Designing a minibinder for a Lactuca FBD domain-containing protein

The target is an FBD domain-containing protein from Lactuca, possibly just one domain of it. Its binding site comprises a largely nonpolar helix face, a short strand and the neighbouring loops.

Target sequence: MLTTEIGMNHTFRVLMGLLSSCPVLQSICFSEGLMYLGENNLIWSSIPICMSNCLKTVSMKNFHGYNSEICLLKHVLKTARVLERMDIRWSETYLRDLKRKTKARKELEKIVRSSPACVIKFS

The starting design is a 69-residue minibinder that meets this site with two helices and their connecting loop.

Starting sequence: SLRALARFFKELIDIIRQQIHEPGLNKAGFMASIKELIALNERFVPEDYPEYQEIKDELEDLAREVANQ

Here is the predicted structure of the unmutated complex.
Amino acid sequence: MLTTEIGMNHTFRVLMGLLSSCPVLQSICFSEGLMYLGENNLIWSSIPICMSNCLKTVSMKNFHGYNSEICLLKHVLKTARVLERMDIRWSETYLRDLKRKTKARKELEKIVRSSPACVIKFS
Amino acid sequence: SLRALARFFKELIDIIRQQIHEPGLNKAGFMASIKELIALNERFVPEDYPEYQEIKDELEDLAREVANQ
């Protein structure tokens, strides 16, 4: 396990604790994707209530299509009842990888959204 | 990567700044999160990495701000 991946895992757990302490949060951005060990997928089931009730926008830049990234975005779609927009910008590494892009889009579009009006935008 | 980790710290700092003056803030929870981030920056980011000191200074300022509420 790479040292920075261990740091990412710890930092993600701090994020979950921090979000549990937020009175109102309407947007969050993951500006460098979310690369860490998928072995911690179970922590997604404890997404804080403010994400479910207040979160209107989520953006992820430098998106790679990692399982950790897709799992987070799926959970947000399933639980964020007021979500209006999900913006996903691909890493430049994969700009021309149409198969990877199509697969990721299909994975996210098949989720029954907790907020039916939510728009997913890939760029 | 070390860049991705440093950016993640900055994103958490941004969340803290957006929320720190909101009514109903859980001060104890915010302080615990800030202290954990200070420890993680020290543990995982080399002191000579360009953003190490900036991140540390920002977190310490936020901790003082929470404590003064």

All structures and binding effects here are computed predictions, not measurements. Each mutant is made from the incumbent, the best design so far, and its swaps carry forward only if it takes over that role. Swaps are always in the binder, and target residues are marked as such.

1. Q: Gln19, in the binder's first helix, touches target Cys22, Val24 and Leu25 and hydrogen-bonds to that valine's backbone. Is predicted binding worse or better with Gln19→Asp? A: Far worse. No reliable bound arrangement emerges, so the new contacts are unknown. A negative charge is probably costly beside such nonpolar residues.

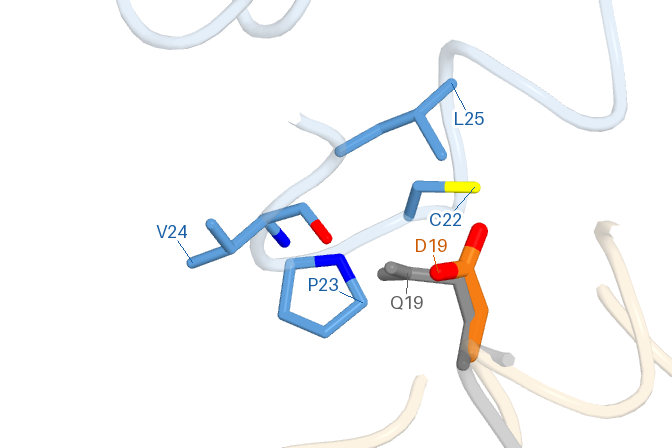
Gln19→Asp laid onto the earlier pose, with the old side chain gray, the new one orange and target Cys22, Pro23, Val24 and Leu25 blue. In every panel, a dashed line is a polar contact in that particular model; the discussion ignores those that don't recur across predictions.

2. Q: Ala4 grazes target Met8 and Glu32, while Leu5 rests on target Gly7 and Met8. Could you tell me whether Ala4→Tyr with Leu5→Ser loses or gains affinity? A: It loses a great deal of predicted affinity. Both new residues only skim the target, and the binder shifts, breaking Arg3's salt bridge to target Glu32 and Phe8's contacts with target Phe12 and Leu15. Added bulk or lost leucine packing could be responsible.

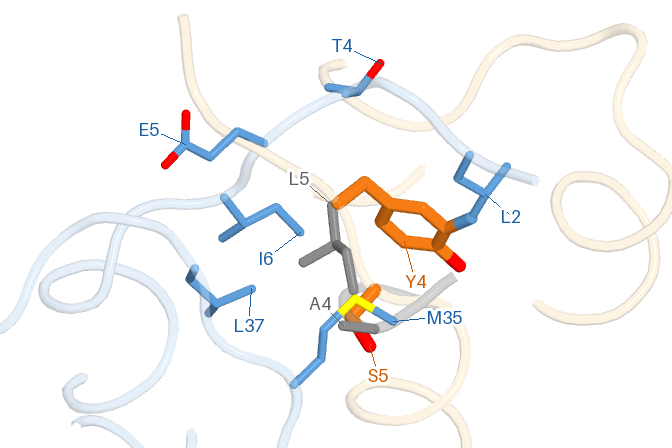
Ala4→Tyr and Leu5→Ser near target Thr4 and Met35, with the old binder laid onto the new pose.

3. Q: Leu40, in the second helix, leans on target His10. Does Leu40→Asp make the binder less sticky? A: Yes, less sticky in the prediction. Aspartate only brushes target His10, Thr11 and Val14, and the first helix loses some packing. A short, charged side chain seems a poor cover for this surface.

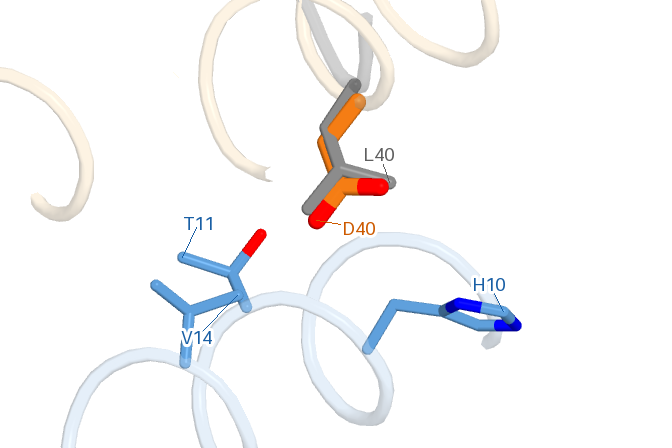
Leu40→Asp beside target His10, Thr11 and Val14.

4. Q: Gln19 still lies against target Cys22, Val24 and Leu25, with its hydrogen bond to the backbone. Should I prioritize Gln19→Ile? A: Yes; predicted binding rises, and this mutant becomes the incumbent. Isoleucine nestles against target Leu18, Cys22 and Leu25, while Arg7 moves from target Glu32 to target Met35. Nonpolar packing apparently outweighs the lost hydrogen bond, which also fits aspartate's poor showing.

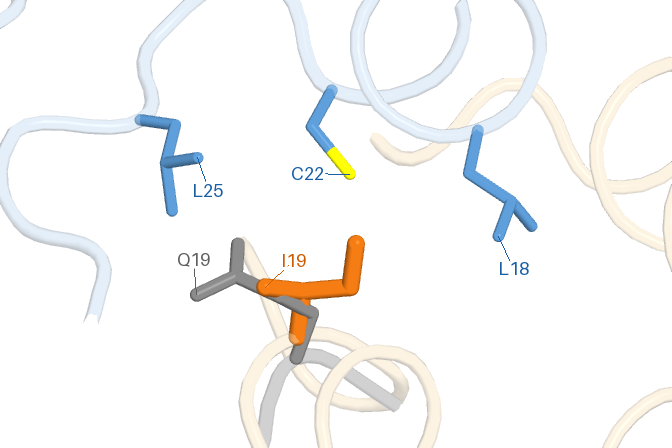
Gln19→Ile among target Leu18, Cys22 and Leu25, with the old binder laid onto the new pose.

5. Q: In the first helix, Phe9 touches target Thr11. Glu11 touches target Phe30 and Glu32 and hydrogen-bonds to the backbone of target Ser31 and Glu32. What is the call on Phe9→His with Glu11→Gln: keep, cut or indifferent? A: Keep; modelled binding improves, and both swaps join Ile19 in the incumbent. His9 adds a hydrogen bond to target Thr11, while Gln11 bonds to the backbone of target Gly33 and Met35 and rests against that methionine. The new bonds may help, as may removing a negative charge near target Glu32, but neither swap is tested alone.

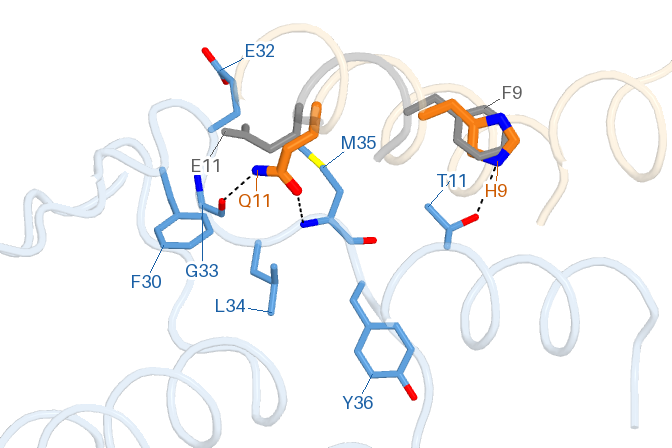
Phe9→His and Glu11→Gln with target Thr11, Phe30, Glu32, Gly33 and Met35.

6. Q: Ser1, at the binder's tip, hardly reaches target Thr4. How does the Ser1→Gln mutant bind compared with the incumbent? A: It is predicted to bind about as well. Glutamine makes the same glancing contact, suggesting that this position lies too far out to matter much.

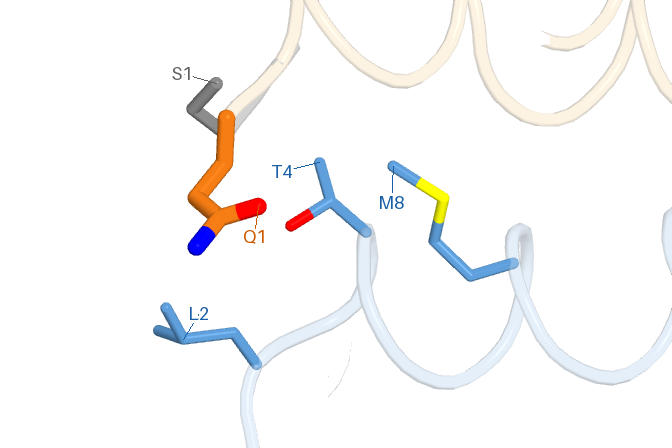
Ser1→Gln near target Leu2, Thr4 and Met8.

7. Q: Ser33, in the second helix, sits against target Leu18. Is computed binding worse or better with Ser33→Lys? A: Neither; it is essentially unchanged. Lysine keeps that contact and reaches target Gly17, but a flexible side chain at the rim probably gains little by doing so.

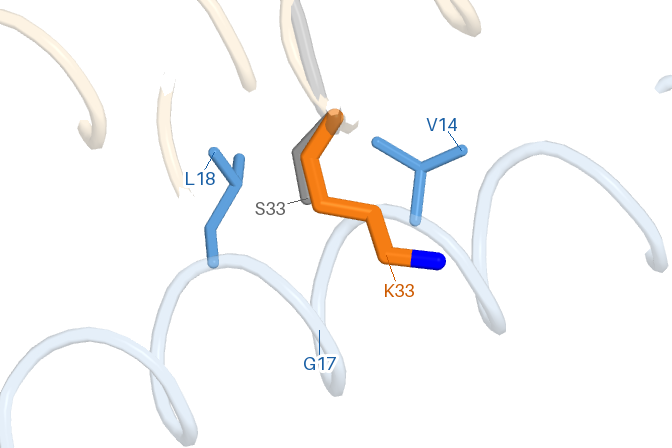
Ser33→Lys beside target Val14, Gly17 and Leu18.

8. Q: Leu5 covers target Thr4, Gly7 and Met8, and Phe8 fits among target Met8, Thr11, Phe12, Met35 and Tyr36. Would you tell me whether Leu5→Thr with Phe8→Met loses or gains affinity? A: It loses predicted affinity. The threonine only grazes the target, and the new methionine holds on to target Thr11 alone. Both swaps thin the nonpolar packing, so either could account for the drop.

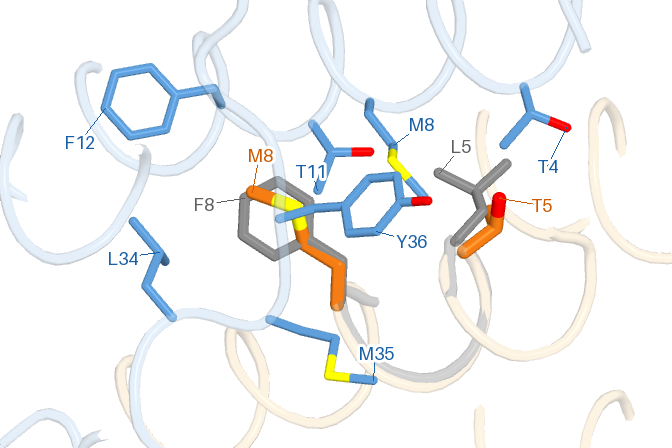
Leu5→Thr and Phe8→Met with target Thr4, Met8, Thr11, Phe12, Met35 and Tyr36.

9. Q: Ala4 lightly touches target Met8, Met35 and Leu37. Phe44, in the second helix, lies across target Thr3, Ile6, Gly7 and His10. With Ala4→Gly and Phe44→Thr, does the binder become less sticky? A: No, it is modelled as about equally sticky. Thr44 meets target Leu2 instead, and binder Arg43 gains packing and a backbone-to-backbone hydrogen bond with the same leucine. These contacts may offset the loss of the ring.

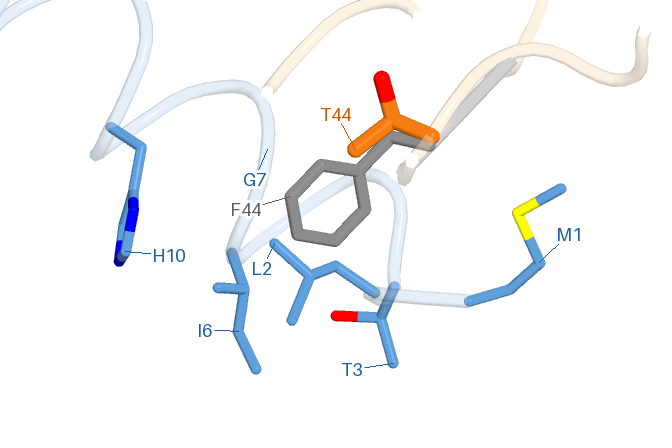
Phe44→Thr with target Leu2, Thr3, Ile6, Gly7 and His10.

10. Q: Ala4 skims the target around Met35, while Phe8 spans from the target's helix to its Met35 and Tyr36. Should I prioritize Ala4→Phe with Phe8→Ile? A: No; predicted binding falls. Phe4 settles on target Met35, but Ile8 misses target Phe12 and Tyr36, and His9 loses its hydrogen bond. Isoleucine probably lacks the ring's reach, though the swap at position 4 may contribute.

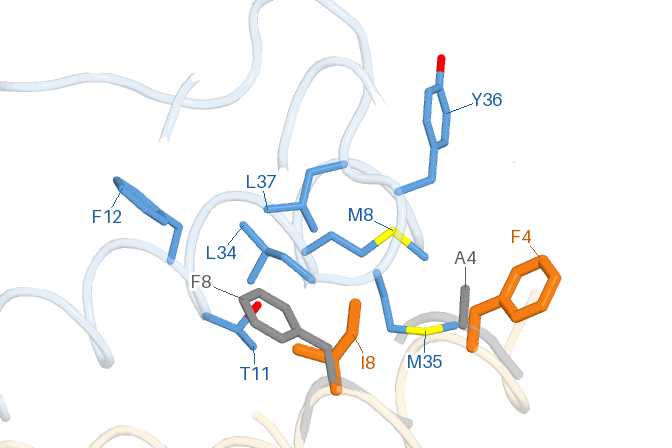
Ala4→Phe and Phe8→Ile with target Met8, Thr11, Phe12, Met35 and Tyr36.

11. Q: Midway along the first helix, Leu12 sits among target Thr11, Val14, Leu15 and Leu18, and Asp14 hydrogen-bonds to target Ser31. Keep, cut or indifferent on Leu12→Phe with Asp14→Asn? A: Cut; computed binding worsens sharply. The new phenylalanine keeps leucine's neighbours, but Asn14 loses the hydrogen bond, and Leu5 and Phe8 both shed contacts. The larger ring may pry this helix away, although the lost bond could matter too.

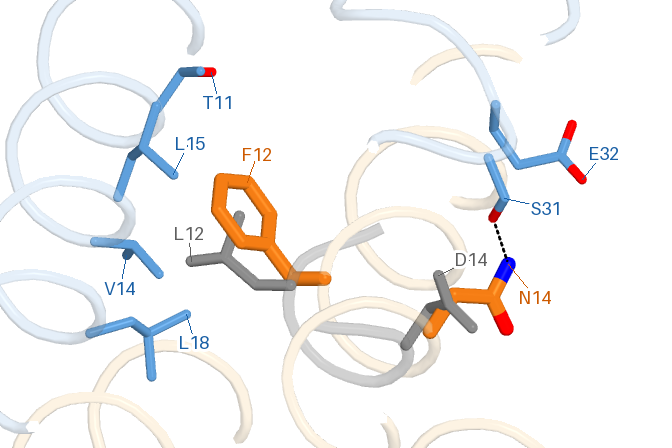
Leu12→Phe and Asp14→Asn with target Thr11, Val14, Leu15, Leu18 and Ser31.

12. Q: Arg7, in the first helix, lies along target Met35. How does the Arg7→Met mutant compare with the incumbent? A: It is expected to bind much as the incumbent does. Methionine keeps the same contact, which suggests that arginine's carbon chain does this job and its charge is dispensable.

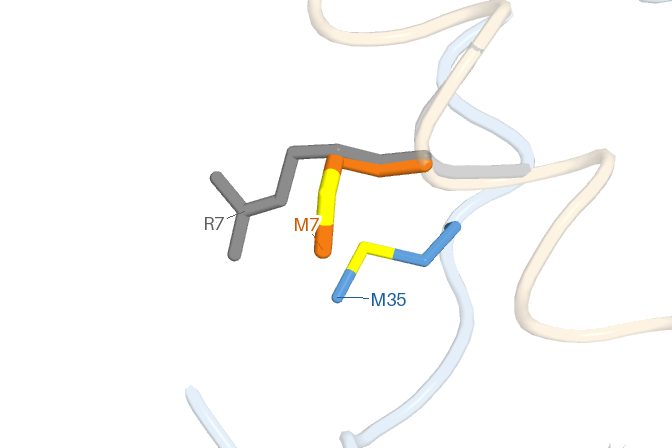
Arg7→Met beside target Met35.

13. Q: Ser1 grazes target Thr4, and Phe8 contacts target Met8, Thr11, Phe12, Met35 and Tyr36. Is predicted binding worse or better with Ser1→Met and Phe8→His? A: Far worse. The methionine makes only faint contact. His8 hydrogen-bonds to target Thr11 but misses target Phe12 and Tyr36, while His9 loses its hold on that threonine and Gln11 its bond to target Met35. A polar ring in a greasy pocket is the likelier cause, though it is not isolated here.

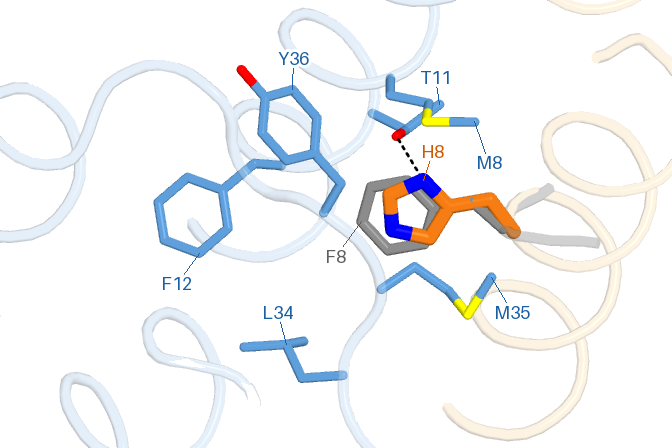
Phe8→His among target Met8, Thr11, Phe12, Met35 and Tyr36.

14. Q: Ala4 just reaches target Met8, Met35 and Leu37. Asn26, in the binder's loop, touches target Ser21, and their backbones share a hydrogen bond. Could you say whether Ala4→Met with Asn26→His loses or gains affinity? A: Neither, by the prediction. Met4 rests on target Leu37, and His26 adds target Pro23 while retaining the backbone bond, which needs no particular side chain. The added contacts may be too exposed to count.

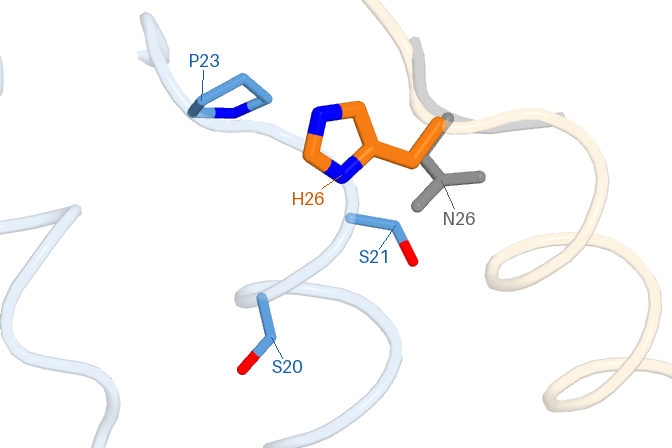
Asn26→His near target Ser20, Ser21 and Pro23.

15. Q: Ile16, within the first helix, presses on target Leu18. Does Ile16→Pro leave the binder less sticky? A: Yes, far less sticky as modelled. Proline still touches that leucine, but farther along the helix Phe8 loses target Met35 and Tyr36, and Leu5 loses target Gly7. Proline cannot donate a backbone hydrogen bond, so it probably distorts the helix that positions them.

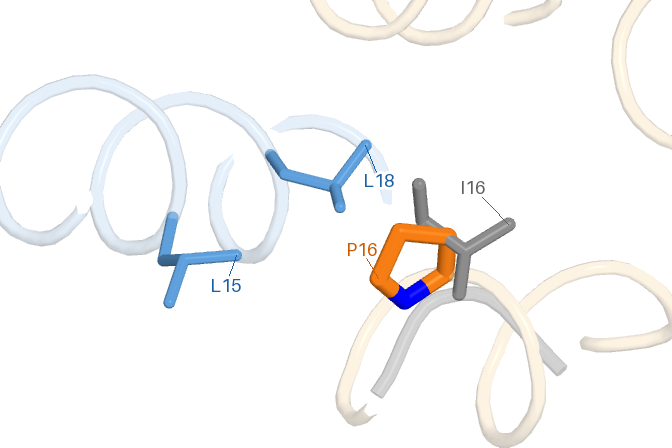
Ile16→Pro beside target Leu15 and Leu18.

16. Q: Leu12 contacts target Thr11, Val14, Leu15 and Leu18, while Gln18 touches Cys29 in the target's strand and hydrogen-bonds to its backbone. Does Leu12→Ile with Gln18→His deserve priority? A: No; expected binding falls. Ile12 retains only target Thr11, and His18 finds no lasting partner. Isoleucine branches closer to the backbone and may fit less well, but its effect cannot be separated from the lost strand contact.

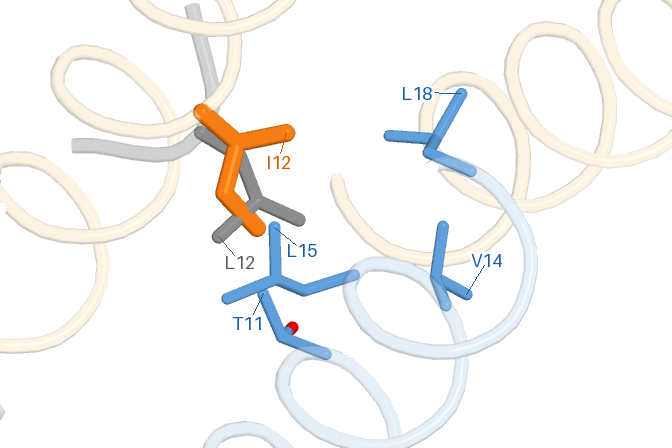
Leu12→Ile among target Thr11, Val14, Leu15 and Leu18.

17. Q: Ser33 still touches target Leu18. What is the call on Ser33→Gln: keep, cut or indifferent? A: Indifferent; predicted binding is flat, so serine stays. Glutamine spreads over target Val14, Gly17 and Leu18. As with lysine, the cost of ordering a long polar side chain may cancel the extra contact.

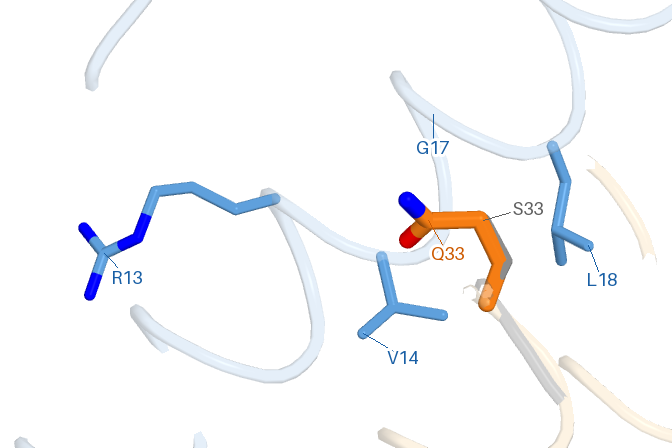
Ser33→Gln with target Arg13, Val14, Gly17 and Leu18.

18. Q: Glu22, in the binder's loop, rests on target Cys22 and Leu25. How does the Glu22→Gln mutant bind relative to the incumbent? A: Its computed binding is about the same. Glutamine keeps both contacts, so the charge here seems unimportant.

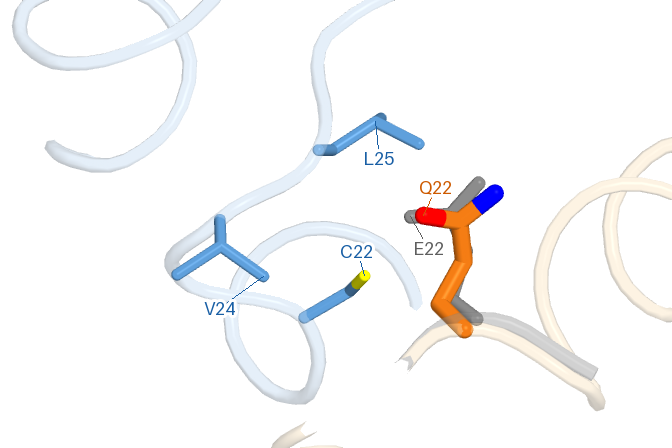
Glu22→Gln near target Cys22, Val24 and Leu25.

The best design overall is mutant 5, which carries Phe9→His, Glu11→Gln and Gln19→Ile. It is predicted to bind far better than the starting design, and its interface is modelled with confidence.

Final sequence: SLRALARFHKQLIDIIRQIIHEPGLNKAGFMASIKELIALNERFVPEDYPEYQEIKDELEDLAREVANQ

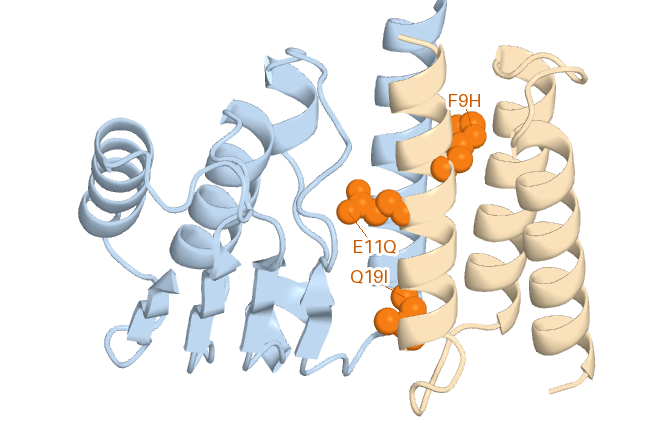
The whole final complex, with the target pale blue, the binder pale orange and the side chains that differ from the start as orange spheres.

The predictions favor a binder whose unbroken first helix lays nonpolar side chains along the target's helix. Leu5 covers target Gly7 and Met8, Phe8 reaches between target Phe12, Met35 and Tyr36, and Leu12, Ile15 and Ile16 gather around target Leu15 and Leu18. A large nonpolar ring appears best at position 8 and leucine at positions 5 and 12, though every swap at these sites comes paired with another. Position 19 gives the cleanest evidence, favoring hydrophobic isoleucine beside target Leu18 and Cys22.

Around that core, the predictions favor hydrogen-bonding side chains. His9 and Gln11, which help as a pair, engage target Thr11 and the backbone of target Gly33 and Met35. Asp14 and Gln18 bond to target Ser31 and Cys29 and look worth retaining, as does the nonpolar Leu40 on the second helix. Binder positions 1, 4, 7, 22, 26, 33 and 44 each accept some change without a predicted gain. The things to avoid are aspartate at 19 or 40, proline within the first helix and, most likely, smaller or more polar side chains at 5 and 8 or a different shape at 12.